Biochemist: The target is a bacterial carboxymuconolactone decarboxylase-like domain-containing protein.

Target sequence: MRLPIVSPDALSDEQKPLYADMKQGIQASFKGFINIRDDGALLGPWNPWLREPKFGKPVWELVKAMVDKPSLPPTVREVAILVTGAHFRSAYELYAHVLVAEQRGLSDEKLATIVAGQRPADLTRQEAVAYDFASALVNGGVLPELTYKAAVAQFGAHGAAELSYLIGVYCMVSVTLNTFDVPVPD

Starting minibinder: MSERERRRKAIRELVILVIDFYDNGDPDDRPLLPEIVLAFFKNRNDPEFLSKLRRIVESIKRR

Predicted complex (target, then binder):
């Protein structure tokens, strides 16, 4: 493990407010996977953010905005996140969001196919649009016109923008997790 | 061990397997991955089956 986990007993004064804010937000909005150790230490991407509050605090504020009253349906969000995590082969992100997506009702077949980096045959119309949107963007270049129009048709201009920010956030999370080889907890 | 703990542990093993398959496996074997992952999901509460599945996957990688 490249980045030691910050013990709650070793927090600097600069880290304390971010630690408290993240712990509260994790407990409120990130359920169903291991993200806080028994001693209260934060795991996953929260540890790198905590170690660098100058950068971690703004990132965490964006994450909070993403989970606050999202306009996108839950399975649509998880499809986009899983496509992103599978593209980057980001271990903690895949671990967390397979568990979340299962709870949100994505079938085993959909989950297996997305995790394997492929497109499921049985996506709903909205899930398929999210898949194609995320897949195109993670591979780079301008989003194809038909993909953009489909997203606006399904989610409106607001929802298409929300989807773009969601994917961007999870690209950043994936890069952070991969930079530090953040482990999946036992 | 609770069903929830078994599920989390199984998903952990799956993620490690998928990443290892991409990083260290033969790209020509990637079309097998959806079926392998699906078998894992369908049997996530059966440790004996998962142990056999892991052995099969390791055998494929050694070819």

Structural biologist: Every structure and every effect on binding here comes from computation rather than experiment.

Biochemist: Is Pro34→Ile, in the binder's second helix, an upgrade over the starting design?

Structural biologist: No, it's predicted to be a sideways move. Proline rests against the target's Ala116 and Gln118, while isoleucine keeps only Gln118. The binder's Tyr22 also loses its contact and backbone hydrogen bond with Ala116, apparently at little cost. The starting design remains the current lead.

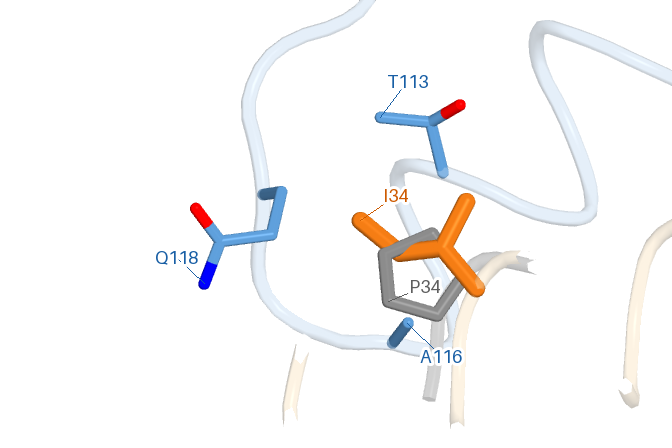
Pro34→Ile beside the target's Thr113, Ala116 and Gln118, with the old side chain gray, the new one orange and target residues blue. Throughout, dashed lines are the polar contacts of just the one model drawn; only those that persist from model to model count as bonds in the text.

Biochemist: If you try Arg8→Lys in the first helix, what do you anticipate?

Structural biologist: Essentially no change in predicted binding, so the lead stays. Arginine lies against the target's Ile34 and Leu99, and lysine, also long and positive, retains Leu99. The binder's Arg12 loses a hydrogen bond and its Leu38 a contact, but these losses seem tolerable.

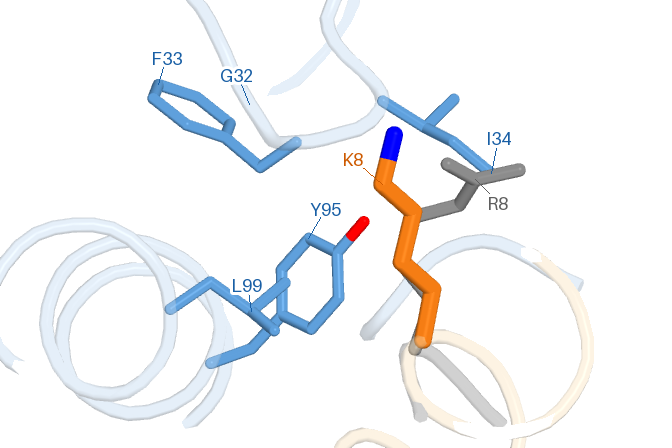
Arg8→Lys with the target's Phe33, Ile34, Tyr95 and Leu99.

Biochemist: Is the Phe41→Ala version a better binder than the current lead?

Structural biologist: No, it's predicted to be far poorer. From the second helix, phenylalanine covers the target's Val98, Asp108, Leu111 and Ala112. Alanine reaches only Asp108, probably leaving a largely hydrophobic patch unfilled.

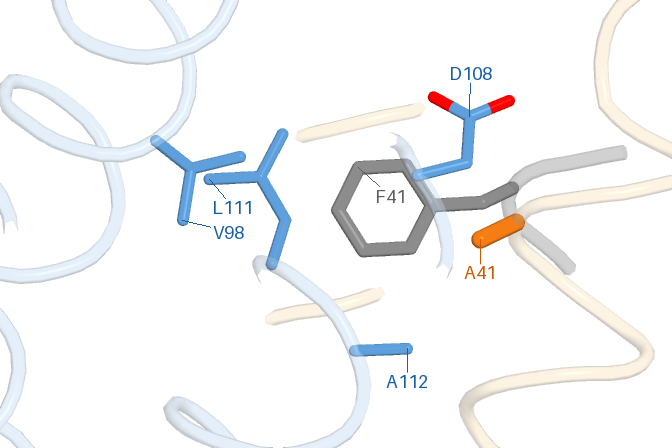
Phe41→Ala with the target's Val98, Asp108, Leu111 and Ala112.

Biochemist: Would a Phe41→Gln variant lose its grip?

Structural biologist: Yes, its modelled grip loosens. Glutamine leaves that patch for the target's Glu109, and the binder shifts. Its Leu14 and Arg44 gain contacts, but its Ile11 and Val15 both lose the target's Tyr95. A polar amide seems a poor substitute for a greasy ring.

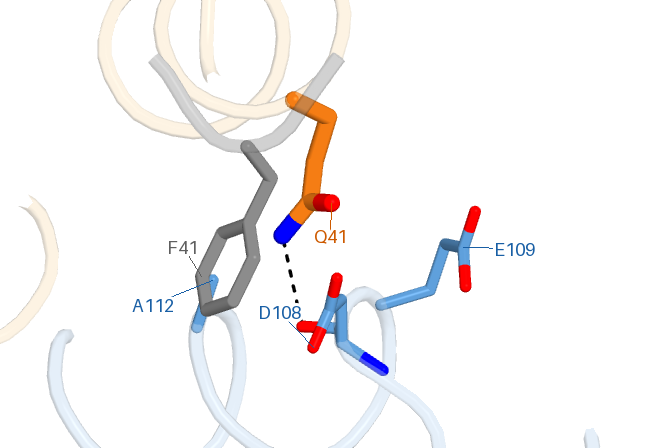
Phe41→Gln near the target's Asp108, Glu109 and Ala112, with the old binder laid onto the new pose.

Biochemist: What happens to binding with Asp23→Asn?

Structural biologist: It's roughly unchanged in the prediction, so we keep aspartate. This first-helix residue forms a salt bridge with the target's Arg89, which neutral asparagine only grazes. That charge pair appears to add little.

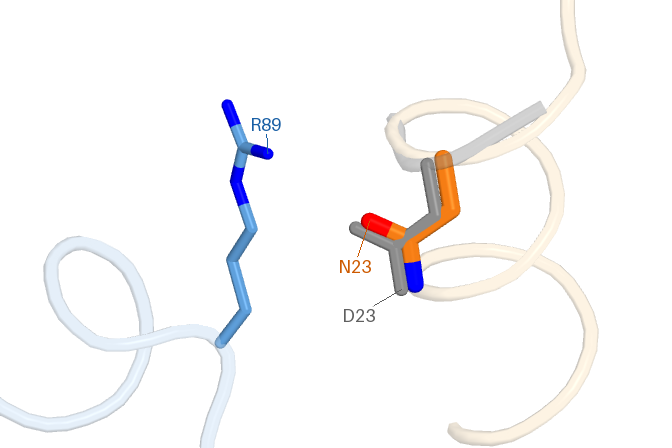
Asp23→Asn beside the target's Arg89.

Biochemist: Is Ile11→Gly an upgrade?

Structural biologist: No, it's a large predicted downgrade. Isoleucine, in the first helix, nestles against the target's Tyr95, Val98 and Leu99. With glycine, the binder can't be placed reliably, so there are no new contacts to interpret. Glycine removes the hydrophobic side chain and may also destabilize the helix.

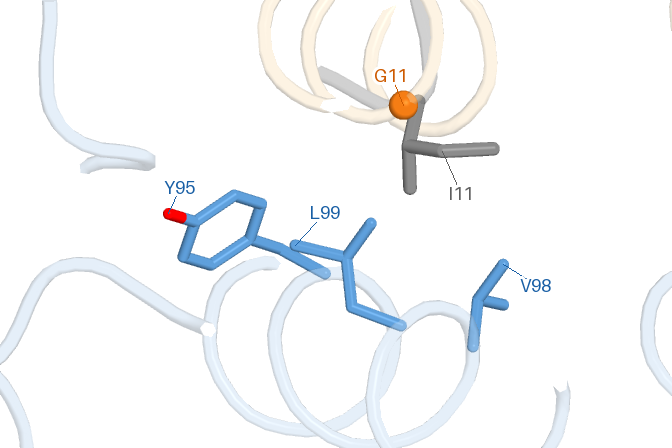
Ile11→Gly with the target's Tyr95, Val98 and Leu99.

Biochemist: What would you expect from Leu38→Asp?

Structural biologist: A decline in computed binding. Leucine, in the second helix, leans on the target's Asp108, Glu109 and Ala112. Aspartate gives up that packing and puts a negative charge near Glu109, so repulsion probably adds to the loss.

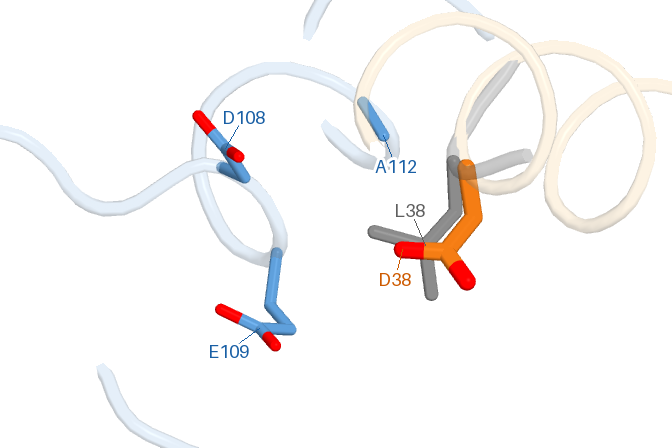
Leu38→Asp with the target's Asp108, Glu109 and Ala112.

Biochemist: Does Arg12→Asn make a better binder?

Structural biologist: No, a poorer one, by prediction. Arginine stretches from the first helix to the target's C-terminal tail, lying along Val184 and Asp186, hydrogen bonding to the backbone of Val184 and Pro185, and forming a salt bridge with Asp186. Asparagine merely brushes the target's Tyr95 and seems too short to reach the tail.

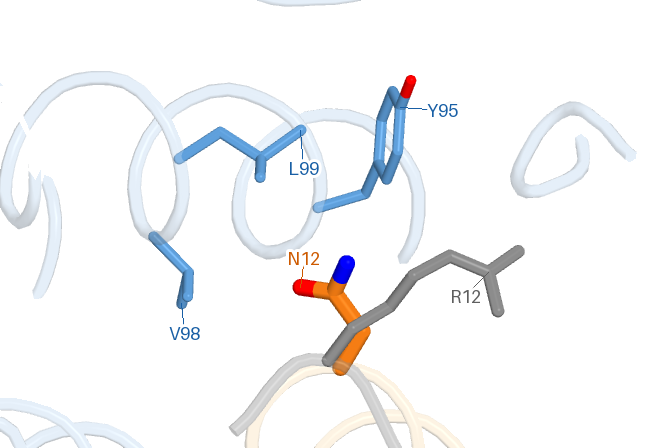
Arg12→Asn near the target's Tyr95, Val98 and Leu99, with the old binder laid onto the new pose.

Biochemist: Would the grip weaken with Phe41→Asp?

Structural biologist: Yes, it's expected to loosen. Aspartate abandons the ring's hydrophobic contacts and sits near the target's Asp108, a likely source of repulsion. The contacts don't explain why alanine fares worse still.

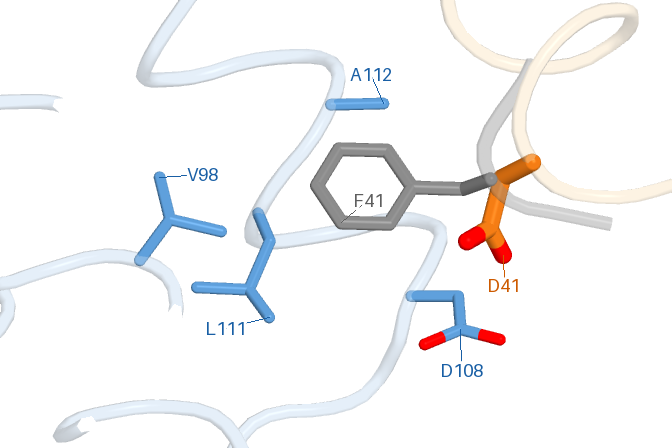
Phe41→Asp with the target's Val98, Asp108, Leu111 and Ala112.

Biochemist: What happens if we go with Val15→Gly?

Structural biologist: Predicted binding gets much weaker. Valine sits one helical turn beyond the binder's Ile11, against the target's Ala91, Leu94 and Tyr95. With glycine, no trustworthy binding arrangement emerges, which suggests this nonpolar contact is an anchor.

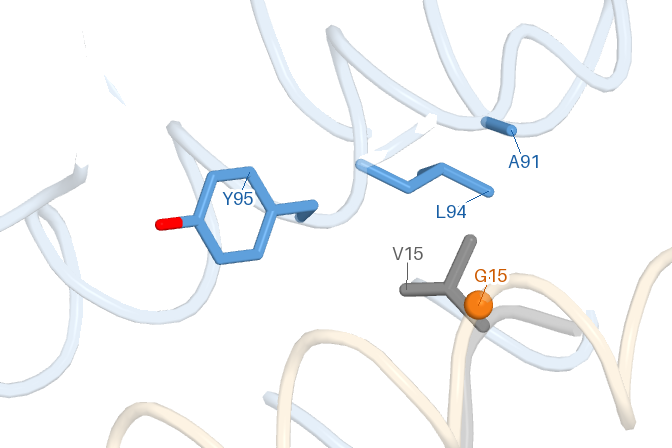
Val15→Gly with the target's Ala91, Leu94 and Tyr95.

Biochemist: Is Val15→Asp an upgrade over the current lead?

Structural biologist: No, it's a steep downgrade in the model, and the binder's placement is again uncertain. Aspartate is close to valine in size, but burying its charge against that nonpolar surface would be costly. Together with glycine, this suggests the site needs hydrophobic bulk.

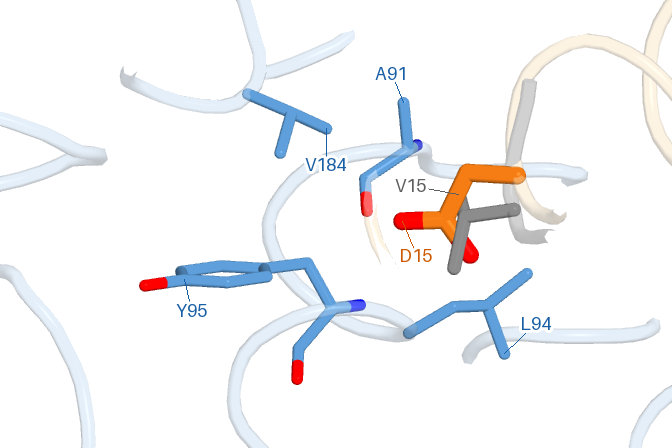
Val15→Asp with the target's Ala91, Leu94, Tyr95 and Val184.

Biochemist: What do you anticipate for Arg12→Trp?

Structural biologist: Essentially no predicted change, so arginine stays. Tryptophan gives up the hydrogen bonds and salt bridge to the tail, but lies against the target's Tyr95 and Val184. Given the asparagine round, I infer that a large side chain reaching Val184 matters more than charge.

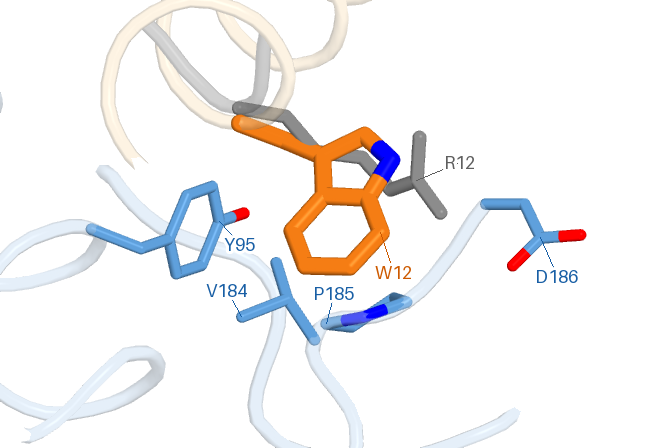
Arg12→Trp with the target's Tyr95, Val184, Pro185 and Asp186.

Biochemist: Is the Phe41→Leu version a better binder?

Structural biologist: Yes, it's predicted to be better, and it becomes the current lead. Leucine keeps the target's Asp108, Leu111 and Ala112, though it loses Val98. Unlike alanine, glutamine or aspartate, it offers substantial hydrophobic bulk. It may fit more comfortably than the ring, but the contacts alone don't explain the gain.

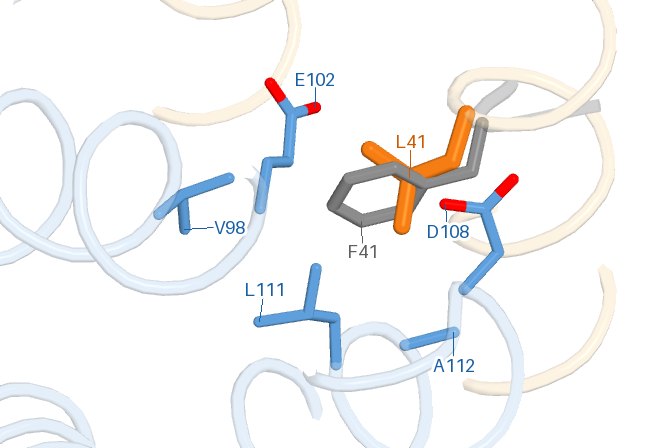
Phe41→Leu with the target's Val98, Glu102, Asp108, Leu111 and Ala112.

Biochemist: Would adding Leu33→Glu to that lead cost it grip?

Structural biologist: No, its predicted grip tightens, and the design with both swaps is now the current lead. Leucine, in the loop before the second helix, touches the target's Ala116, whereas glutamate makes no lasting target contact. Instead, the binder's Leu32 meets Ala116 and its Pro31 meets the target's Gln118. The benefit may come from the loop settling differently, even though the binder's Glu13 now lies near the target's like-charged Asp186.

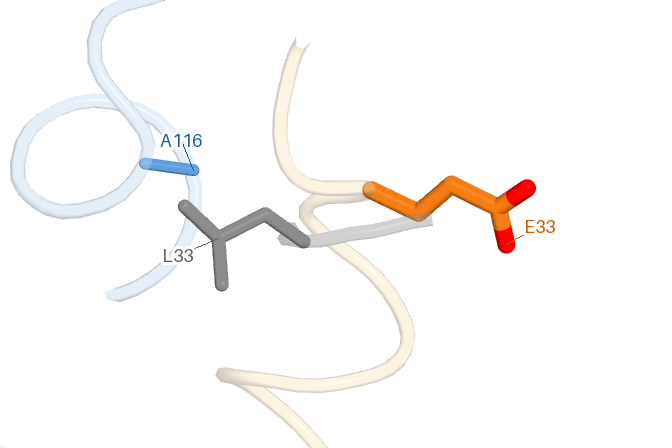
Leu33→Glu beside the target's Ala116.

Biochemist: What happens to binding if we add Val37→Leu?

Structural biologist: It's predicted to weaken, so valine stays. In the current lead, this second-helix valine touches the target's Ala112 and Val115. Leucine keeps both and adds Ala116, but the binder's Leu32 loses Ala116 and its Leu38 loses Ala112. The larger side chain probably crowds out its neighbors.

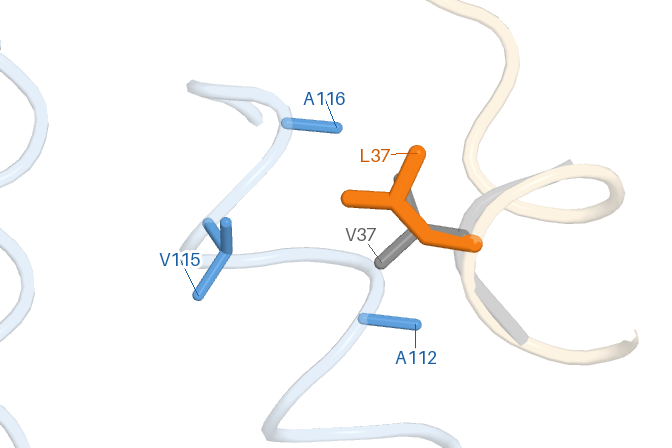
Val37→Leu with the target's Ala112, Val115 and Ala116.

Biochemist: Which design comes out best overall?

Structural biologist: The one carrying Phe41→Leu and Leu33→Glu. It's predicted to bind far better than the starting design, and its interface is modelled with confidence.

Final sequence: MSERERRRKAIRELVILVIDFYDNGDPDDRPLEPEIVLAFLKNRNDPEFLSKLRRIVESIKRR

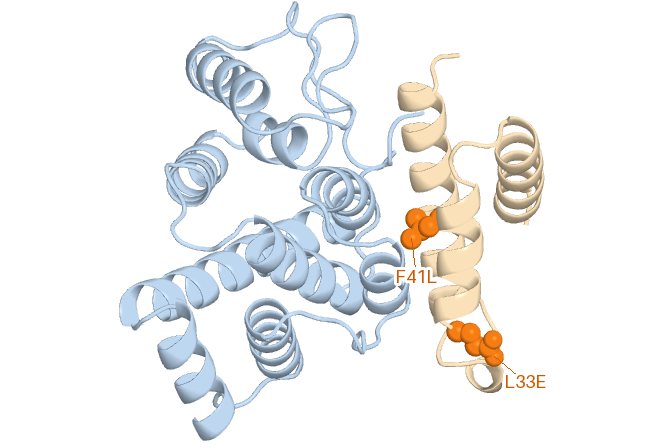
The whole final complex, with the target pale blue, the binder pale orange and side chains that differ from the start as orange spheres.

Biochemist: So what does this target want from a binder?

Structural biologist: The predictions favor a hydrophobic core of contacts across two target helices. The binder's Ile11 and Val15 cover the stretch from Ala91 to Leu99, while its Val37, Leu38 and Leu41 cover Asp108 to Val115. Binder position 41 does best with leucine among the residues tried, and position 37 prefers valine to leucine. Position 12 appears to need a large side chain, arginine or tryptophan, that reaches the target's Val184. In the loop, glutamate at binder position 33 is favored, with neighboring Pro31 and Leu32 meeting the target. Positions 8, 23 and 34 tolerate the swaps tried.

The modelled interface also has salt bridges from the binder's Lys42 and Arg44 to the target's acidic Glu102, Asp108 and Glu109 region, though no round tests them directly. The predictions argue against glycine at binder positions 11 and 15, a small or polar residue at 41, asparagine at 12, and aspartate at 15, 38 or 41, where it faces nonpolar surface or the target's own negative charges.